# Mutating a nanobody against FliT

The target is the flagellar protein FliT from Aneurinibacillus: MTEEWTNQKEKLFVEFKKQTLIQLSAVREEDTWRFSQSVAACAQLIAQINQLEVQDLDGYKNTLQQIGQDIVNMRTEISNLLPAWHEKVRRKMLQEQTSRKVKNVYEEEEYIPPIFMDKRK

The starting nanobody, numbered sequentially along its chain: QVQLVESGGGSVQAGGSLRLSCAASGTTYRIGILGWFRQAPGKEREGVAALSRVFGITYYADSVKGRFTVSLDNAKNTVYLQMNSLKPEDTALYYCAASRNILGDYPDPGFYDYWGQGTQVTVSA

This is the structural model for those sequences.
Amino acid sequence: MTEEWTNQKEKLFVEFKKQTLIQLSAVREEDTWRFSQSVAACAQLIAQINQLEVQDLDGYKNTLQQIGQDIVNMRTEISNLLPAWHEKVRRKMLQEQTSRKVKNVYEEEEYIPPIFMDKRK
Amino acid sequence: QVQLVESGGGSVQAGGSLRLSCAASGTTYRIGILGWFRQAPGKEREGVAALSRVFGITYYADSVKGRFTVSLDNAKNTVYLQMNSLKPEDTALYYCAASRNILGDYPDPGFYDYWGQGTQVTVSA
């Protein structure tokens, strides 16, 4: 019971950190699909984490503080990189509109979802 | 049920310092995020600073970074906002807020479940 609870809890936070890293990699590589998937995965993990009781986490403070700092560092980098990528996508969409290219599958892959968990603005 | 009571507001000249306190009572062990908000007359309420109890990390609005520090005294169930190098633009009613969430959008008032009555900070030129 205690071991299973600890393992489940660790798994959620570790997976949240992992999905945040995937999100950062997707921004660096301008990979719209992987970015979109990691945003959706983070949203589900946030919902599951917020069902935990805060007092049940008191015994794991050091581990959780390290995970939290790693996530903040990665999300800060995502926030720093995302405006340039978003502008590049916007410019590409306008260029496609002007040239009257076929706008089917190509444009869908370039769209950047605007979702952040820890919004600054 | 959580109750939040702010104190420490007042008037100060620009460049001065104030320390706000927010005493929490009730089921405080369930609180995951503690935050400070402010509202100037005619303006929207805005997030100023927040602290995660679970992650031990802090958030600050860009307008206050380097000047304001949020901290928590768990033994007293009291969160503080140290405000240094105050500017007239910092004049506002300051609110303490608390959330049962572990993760959230720290500056979004919609993530906070409990609110204090507010304490006035006035900074004269």
């Amino acid at each position: 019971m205690t071991e299973e609870w600890t393992n489940q809890k660790e798994k959620l936070f570790v997976e949240f950190k992992k999905q945040t890293l995937i999100q950062l990699s997707a921004v660096r590589e301008e990979d719209t699909w992987r970015f979109s998937q990691s945003v959706a995965a983070c949203a589900q993990l946030i919902a599951q984490i917020n069902q935990l009781e805060v007092q049940d986490l008191d015994g794991y403070k050091n581990t959780l503080q390290q995970i939290g700092q790693d996530i903040v560092n990665m999300r800060t980098e995502i926030s720093n990189l995302l405006p340039a990528w978003h502008e590049k996508v916007r410019r590409k969409m306008l260029q496609e509109q002007t040239s009257r290219k076929v706008k089917n599958v190509y444009e869908e892959e370039e769209y950047i979802p605007p979702i952040f968990m820890d919004k600054r603005k | 049920q959580v109750q939040l009571v702010e104190s420490g507001g007042g008037s100060v000249q620009a460049g001065g310092s104030l320390r706000l306190s927010c005493a929490a009572s009730g089921t405080t062990y369930r609180i995951g995020i503690l935050g400070w908000f402010r509202q100037a007359p005619g303006k929207e309420r805005e997030g100023v600073a927040a602290l995660s109890r679970v992650f031990g990390i802090t958030y600050y609005a860009d307008s206050v970074k380097g000047r304001f520090t949020v901290s928590l005294d768990n033994a007293k169930n009291t969160v503080y906002l140290q405000m240094n190098s105050l500017k007239p633009e910092d004049t506002a009613l300051y609110y303490c807020a608390a959330s049962r969430n572990i993760l959230g959008d720290y500056p979004d008032p919609g993530f906070y479940d409990y609110w204090g009555q507010g304490t006035q900070v006035t900074v004269s030129a």

All structures and outcomes here come from a structural model, so they are plausible predictions that no measurement has confirmed.

## F55Y

What happens when F55, in the binder's CDR2, gains a hydroxyl and becomes tyrosine?

F55Y ranks far worse than the starting design, which remains the incumbent. F55 lies against target F13 and G68, whereas the mutant cannot be placed reliably. The hydroxyl may be hard to accommodate on this nonpolar patch.

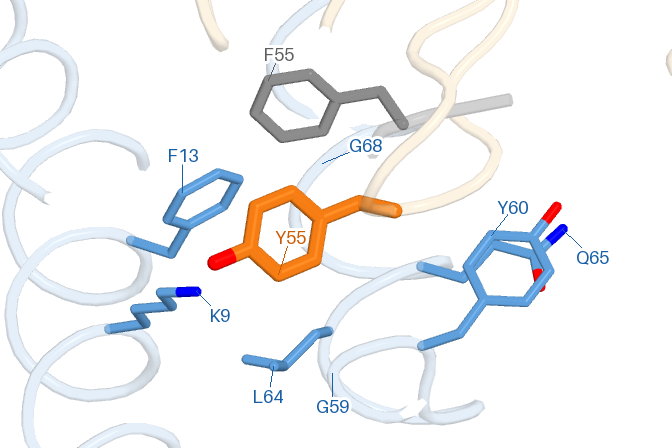
F55Y, with the old side chain in gray, the new one in orange, and target residues including F13, L64 and G68 in blue. Each close-up shows one of several predicted models, with close polar atoms joined by dashes; the text follows the consensus of the predictions, so the two can differ.

## I102R/L103Y

How does the binder fare with arginine and tyrosine replacing two aliphatic residues in CDR3?

I102R/L103Y underperforms in silico. In the incumbent, I102 contacts target I49, L52, V54 and L57, L103 contacts target F16, I46 and I49, and both backbones hydrogen-bond to target N50. The mutant's position is uncertain. Charge and extra bulk probably suit this hydrophobic surface poorly, though the two mutations cannot be judged separately.

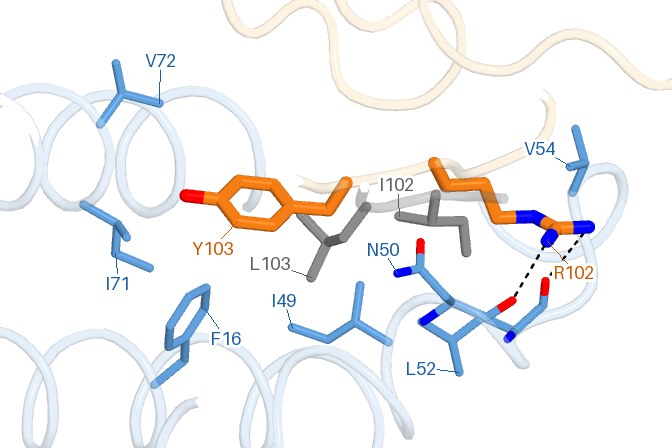
I102R/L103Y, with target residues including F16, I49, N50 and L52.

## V54G/D105V

What if binder V54 in CDR2 becomes glycine while D105 in CDR3 becomes valine?

V54G/D105V is far inferior by the score. Binder V54 rests on target L57 and L64, while D105 has no consistent partner, and the mutant finds no dependable binding arrangement. Glycine removes a hydrophobic side chain and may loosen the loop, but D105V could also be responsible.

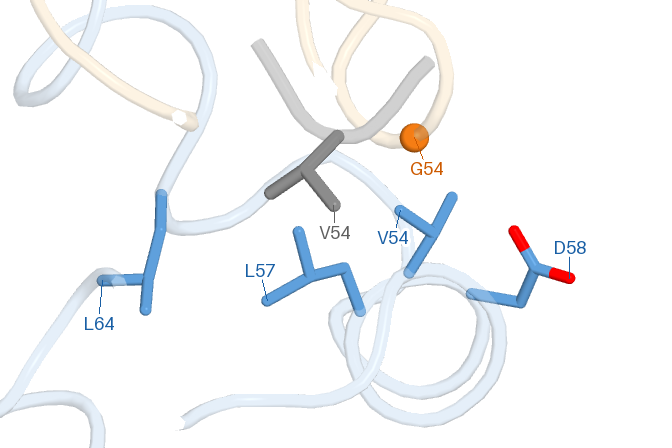
The binder's V54G mutation, with target V54, L57, D58 and L64.

## N101R

How does a long, positively charged arginine compare with asparagine at binder position 101 in CDR3?

N101R ranks better and becomes the incumbent. Both side chains lie against target N50, so no new partner explains the gain. Arginine may cover that residue more fully or offer more favorable electrostatics.

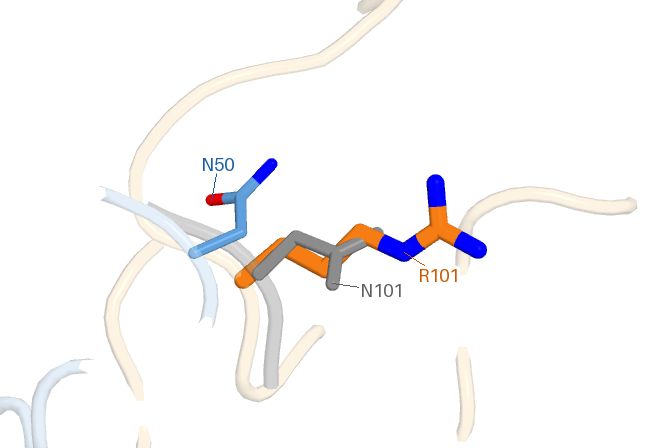
N101R, with target N50.

## R30S/D108A

What comes of removing two binder charges, R30 in CDR1 and D108 in CDR3?

R30S/D108A ranks about level with the incumbent and is not kept. Position 30 only grazes target V54 and Q55, as either arginine or serine, and position 108 has no lasting contact before or after. Both seem peripheral to the interface.

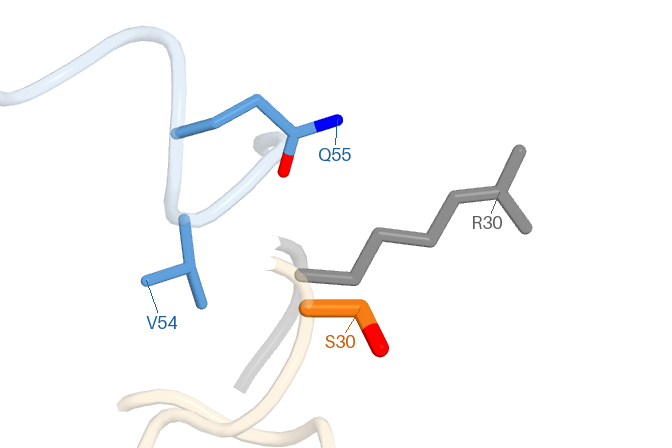
R30S, with target V54 and Q55.

## R30S/G32A

What if R30S is paired with alanine in place of the binder's G32, also in CDR1?

R30S/G32A outperforms the incumbent in silico, and both mutations are carried forward with N101R. Before and after, position 30 skims target V54 and Q55, and position 32 skims target V54. Elsewhere, binder I102 loses its packing against target L52 and L57. These contacts do not explain the gain. Alanine might steady the loop by restricting its backbone, but G32A is not isolated here.

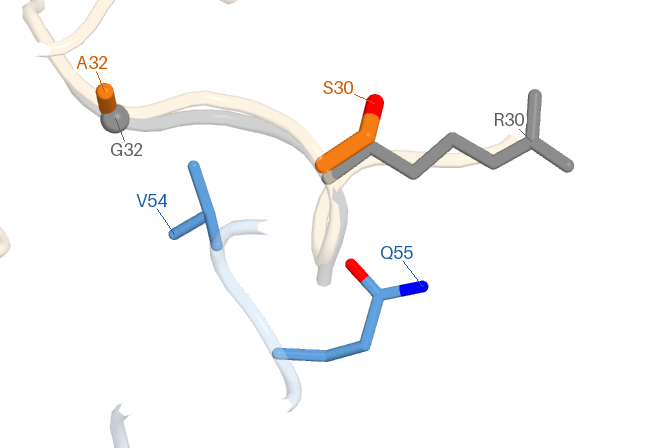
R30S/G32A, with target V54 and Q55.

## D108A

What does D108A do by itself in the binder's CDR3?

D108A leaves the ranking essentially unchanged and is set aside. Neither aspartate nor alanine holds a contact with the target, which suggests that this negative charge matters little to the interface.

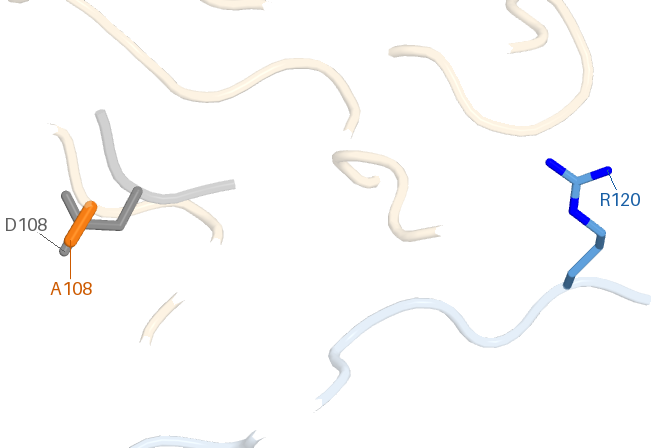
D108A, with target R120.

## V54S/F55Y

How does the binder respond to neighboring hydroxyls in CDR2, from serine at 54 and tyrosine at 55?

V54S/F55Y ranks far worse. Where valine sits firmly against target L57, serine only brushes L57, D58, K61, L64 and Q65. Y55 keeps target F13 but trades G68 for L57 and L64.

Other contacts shift too. Binder A32 settles against target V54, binder I102 regains target L52, and binder G56 forms a backbone-to-backbone hydrogen bond with target Q69. Meanwhile, binder Y29 and R101 lose their packing with target Q55 and N50, respectively. The new contacts apparently fail to make up for the disturbed fit.

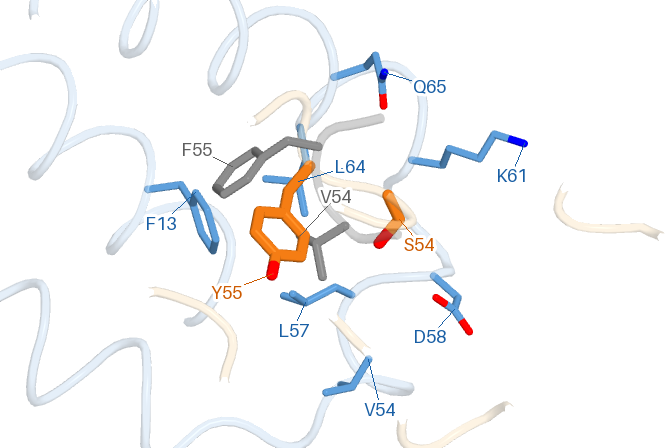
V54S/F55Y, with target residues including F13, L57 and L64.

## Y29S

What is the effect of shrinking the binder's Y29, in CDR1, to serine?

Y29S is comparable by the score, so the incumbent stays. Tyrosine leans on target Q55, while serine makes only glancing contact with target V54 and Q55. The ring's packing against this polar residue seems to contribute little.

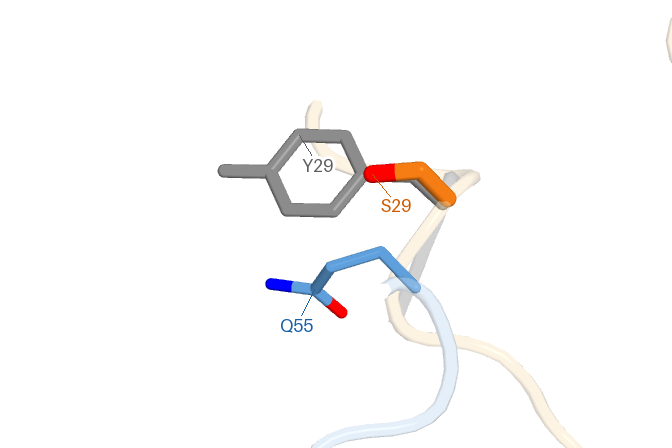
Y29S, with target Q55.

## A32E

What happens when the binder's A32, in CDR1, becomes glutamate?

A32E underperforms in silico by a wide margin. Alanine scarcely reaches target V54, whereas glutamate presses against it. The closer contact probably comes at a cost, since a carboxylate beside valine can lose water without gaining a polar partner. The longer side chain may also crowd the site.

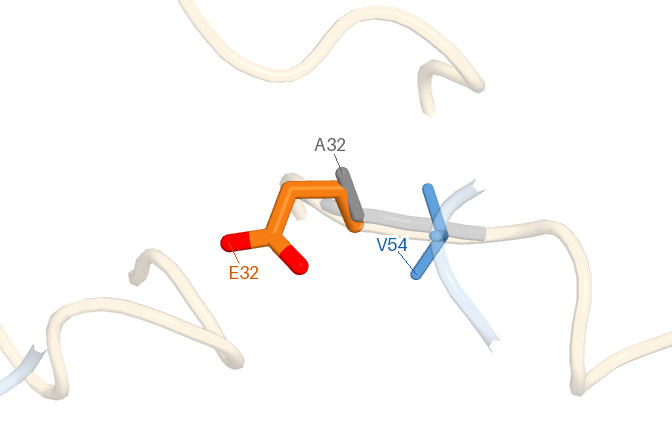
A32E, with target V54.

## P107L

Does the ranking move when leucine replaces the binder's P107 in CDR3?

P107L ranks about the same and is not adopted. Proline lightly touches target R120, and leucine has no persistent partner. Neither that touch nor proline's backbone constraint appears important.

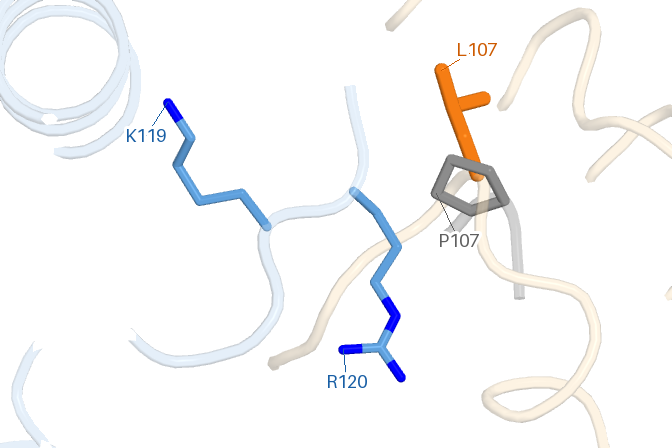
P107L, with target K119 and R120.

## F55D/Y106F

How does the binder fare with aspartate at 55 in CDR2 and phenylalanine at 106 in CDR3?

By the score, F55D/Y106F is far inferior. D55 lies against target L64 and Q65, giving up the phenylalanine's hold on target F13 and G68. Position 106 has no stable contact with either ring. Replacing a nonpolar contact with a charge at 55 is the likelier cause, although this design does not isolate it.

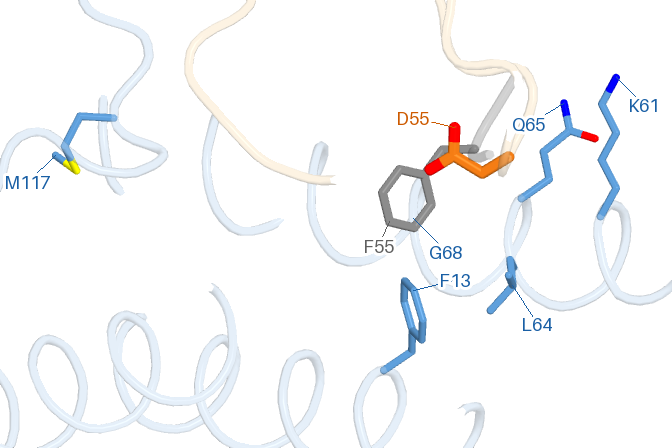
F55D, with target residues including F13, L64, Q65 and G68.

## Y29L/S30D

What if the binder's CDR1 takes leucine at 29 and aspartate at 30?

Y29L/S30D roughly ties with the incumbent, which is retained. Y29's packing against target Q55 gives way to light contact with target V54 and Q55, and position 30 still just grazes those residues. Binder V54 also gains contact with the target's own V54. This edge of the interface seems to tolerate varied chemistry.

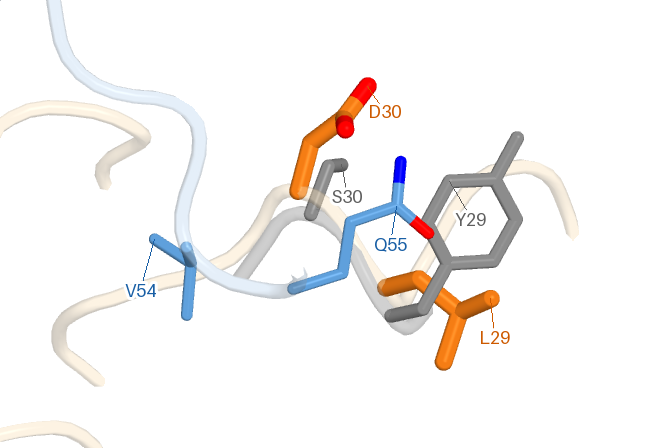
Y29L/S30D, with target V54 and Q55.

## R101N/D105V

What follows from returning binder position 101 to asparagine while changing D105, also in CDR3, to valine?

R101N/D105V ranks far worse. In the incumbent, R101 rests against target N50, and D105 now makes faint contact with target M117 and K119. The model cannot position the mutant with confidence, so its contacts offer no explanation, and either mutation could account for the drop.

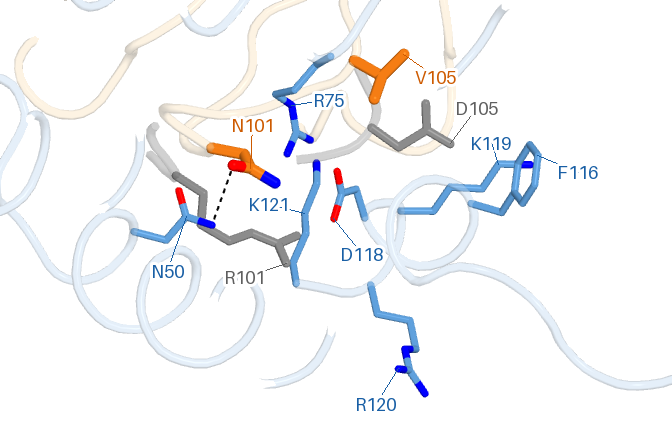
R101N/D105V, with target residues including N50, D118, K119 and R120.

## R100K

How does lysine compare with arginine at binder position 100 in CDR3?

R100K performs on a par with the incumbent in silico and is not kept. Both side chains are positive and both only skim target V54, so arginine's particular shape seems unnecessary here.

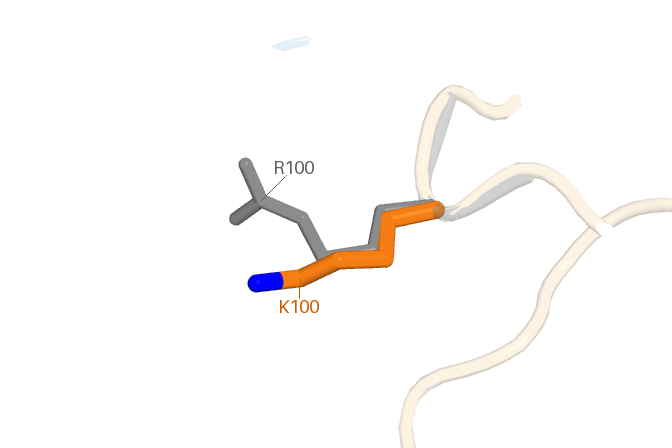
R100K, with no target residue near enough to be drawn.

## Y106L

What happens when the binder's aromatic Y106, in CDR3, becomes leucine?

Y106L makes no appreciable difference to the ranking, and the incumbent stands. Neither residue engages the target consistently, which may be why the ring is dispensable.

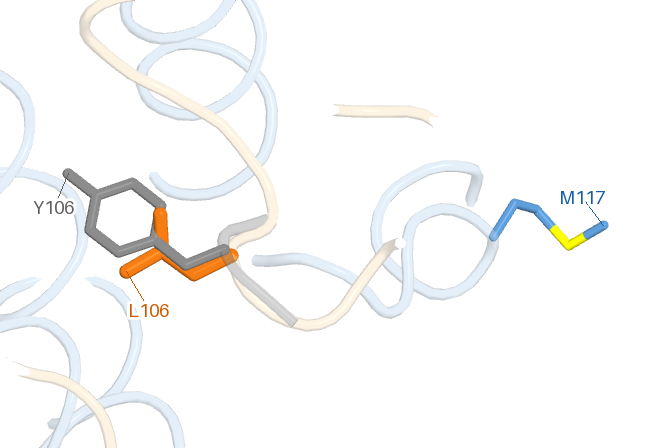
Y106L, with target M117.

## F55V

How does valine, a smaller hydrophobic residue, do in place of the binder's F55?

F55V is inferior by the score. Close packing against target F13 and G68 is reduced to marginal contact with F13, L64, Q65 and G68. Valine seems too short to fill the site. Together with the tyrosine and aspartate designs, this suggests that both reach and a nonpolar surface matter.

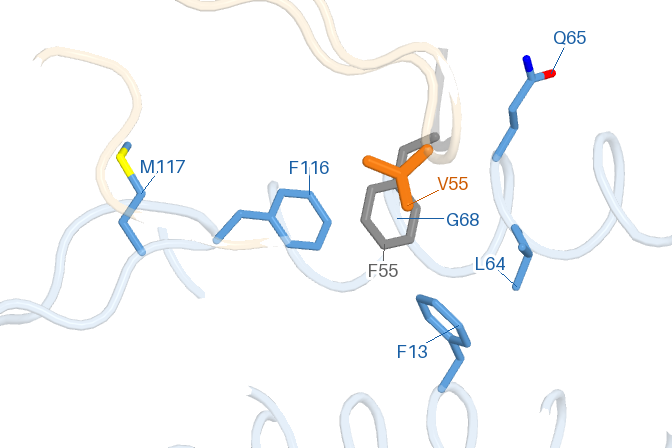
F55V, with target residues including F13, L64, Q65 and G68.

## R101N

What does restoring asparagine at binder position 101 do on its own?

R101N ranks far worse, and arginine stays. Either residue contacts target N50, and binder I102 even regains target L52, so the contacts leave the drop unexplained. The result agrees with the earlier gain from N101R and shows that R101N/D105V could have fallen sharply without any contribution from D105V.

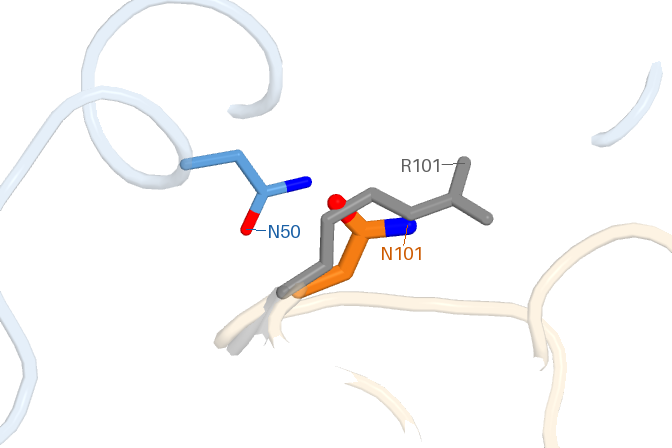
R101N, with target N50.

## The best design and what FliT wants from a binder

The best design carries R30S/G32A/N101R: QVQLVESGGGSVQAGGSLRLSCAASGTTYSIAILGWFRQAPGKEREGVAALSRVFGITYYADSVKGRFTVSLDNAKNTVYLQMNSLKPEDTALYYCAASRRILGDYPDPGFYDYWGQGTQVTVSA

It ranks far better than the starting design, and its interface is predicted with moderate confidence.

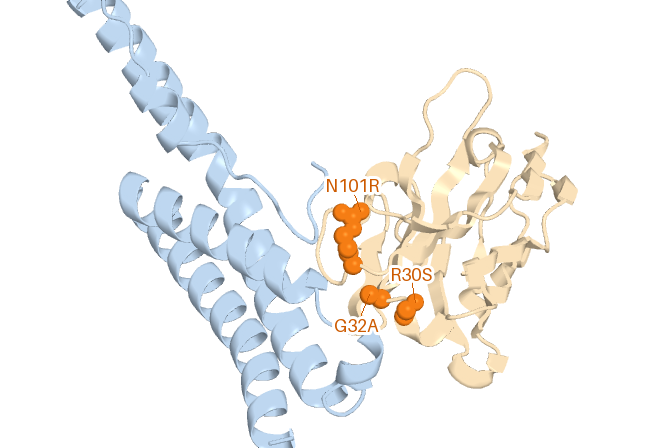
The final complex, with the target in pale blue, the binder in pale orange, and side chains that differ from the start as orange spheres.

The predictions favor a hydrophobic core set against the target's helices. In CDR2, binder F55 meets target F13 and G68 and outranks every replacement tried, while binder V54 rests on target L57. In CDR3, binder I102 contacts target F13 and I49, binder L103 contacts target F16, I46 and I49, and both backbones hydrogen-bond to target N50. Aliphatic side chains appear preferred at binder positions 54, 102 and 103, though that evidence comes only from paired mutations.

Beside this core, the model favors arginine over asparagine at binder position 101, against target N50, and a small, uncharged residue at binder position 32, near target V54. Binder positions 29, 30, 100, 106, 107 and 108 each accept a substitution with little effect.

The changes to avoid, by these predictions, are a polar or smaller side chain at binder position 55, glutamate at 32, and combinations that strip hydrophobic packing from the core. D105V also deserves caution, since both designs containing it rank far worse and lack a reliable placement, although it is never tested alone.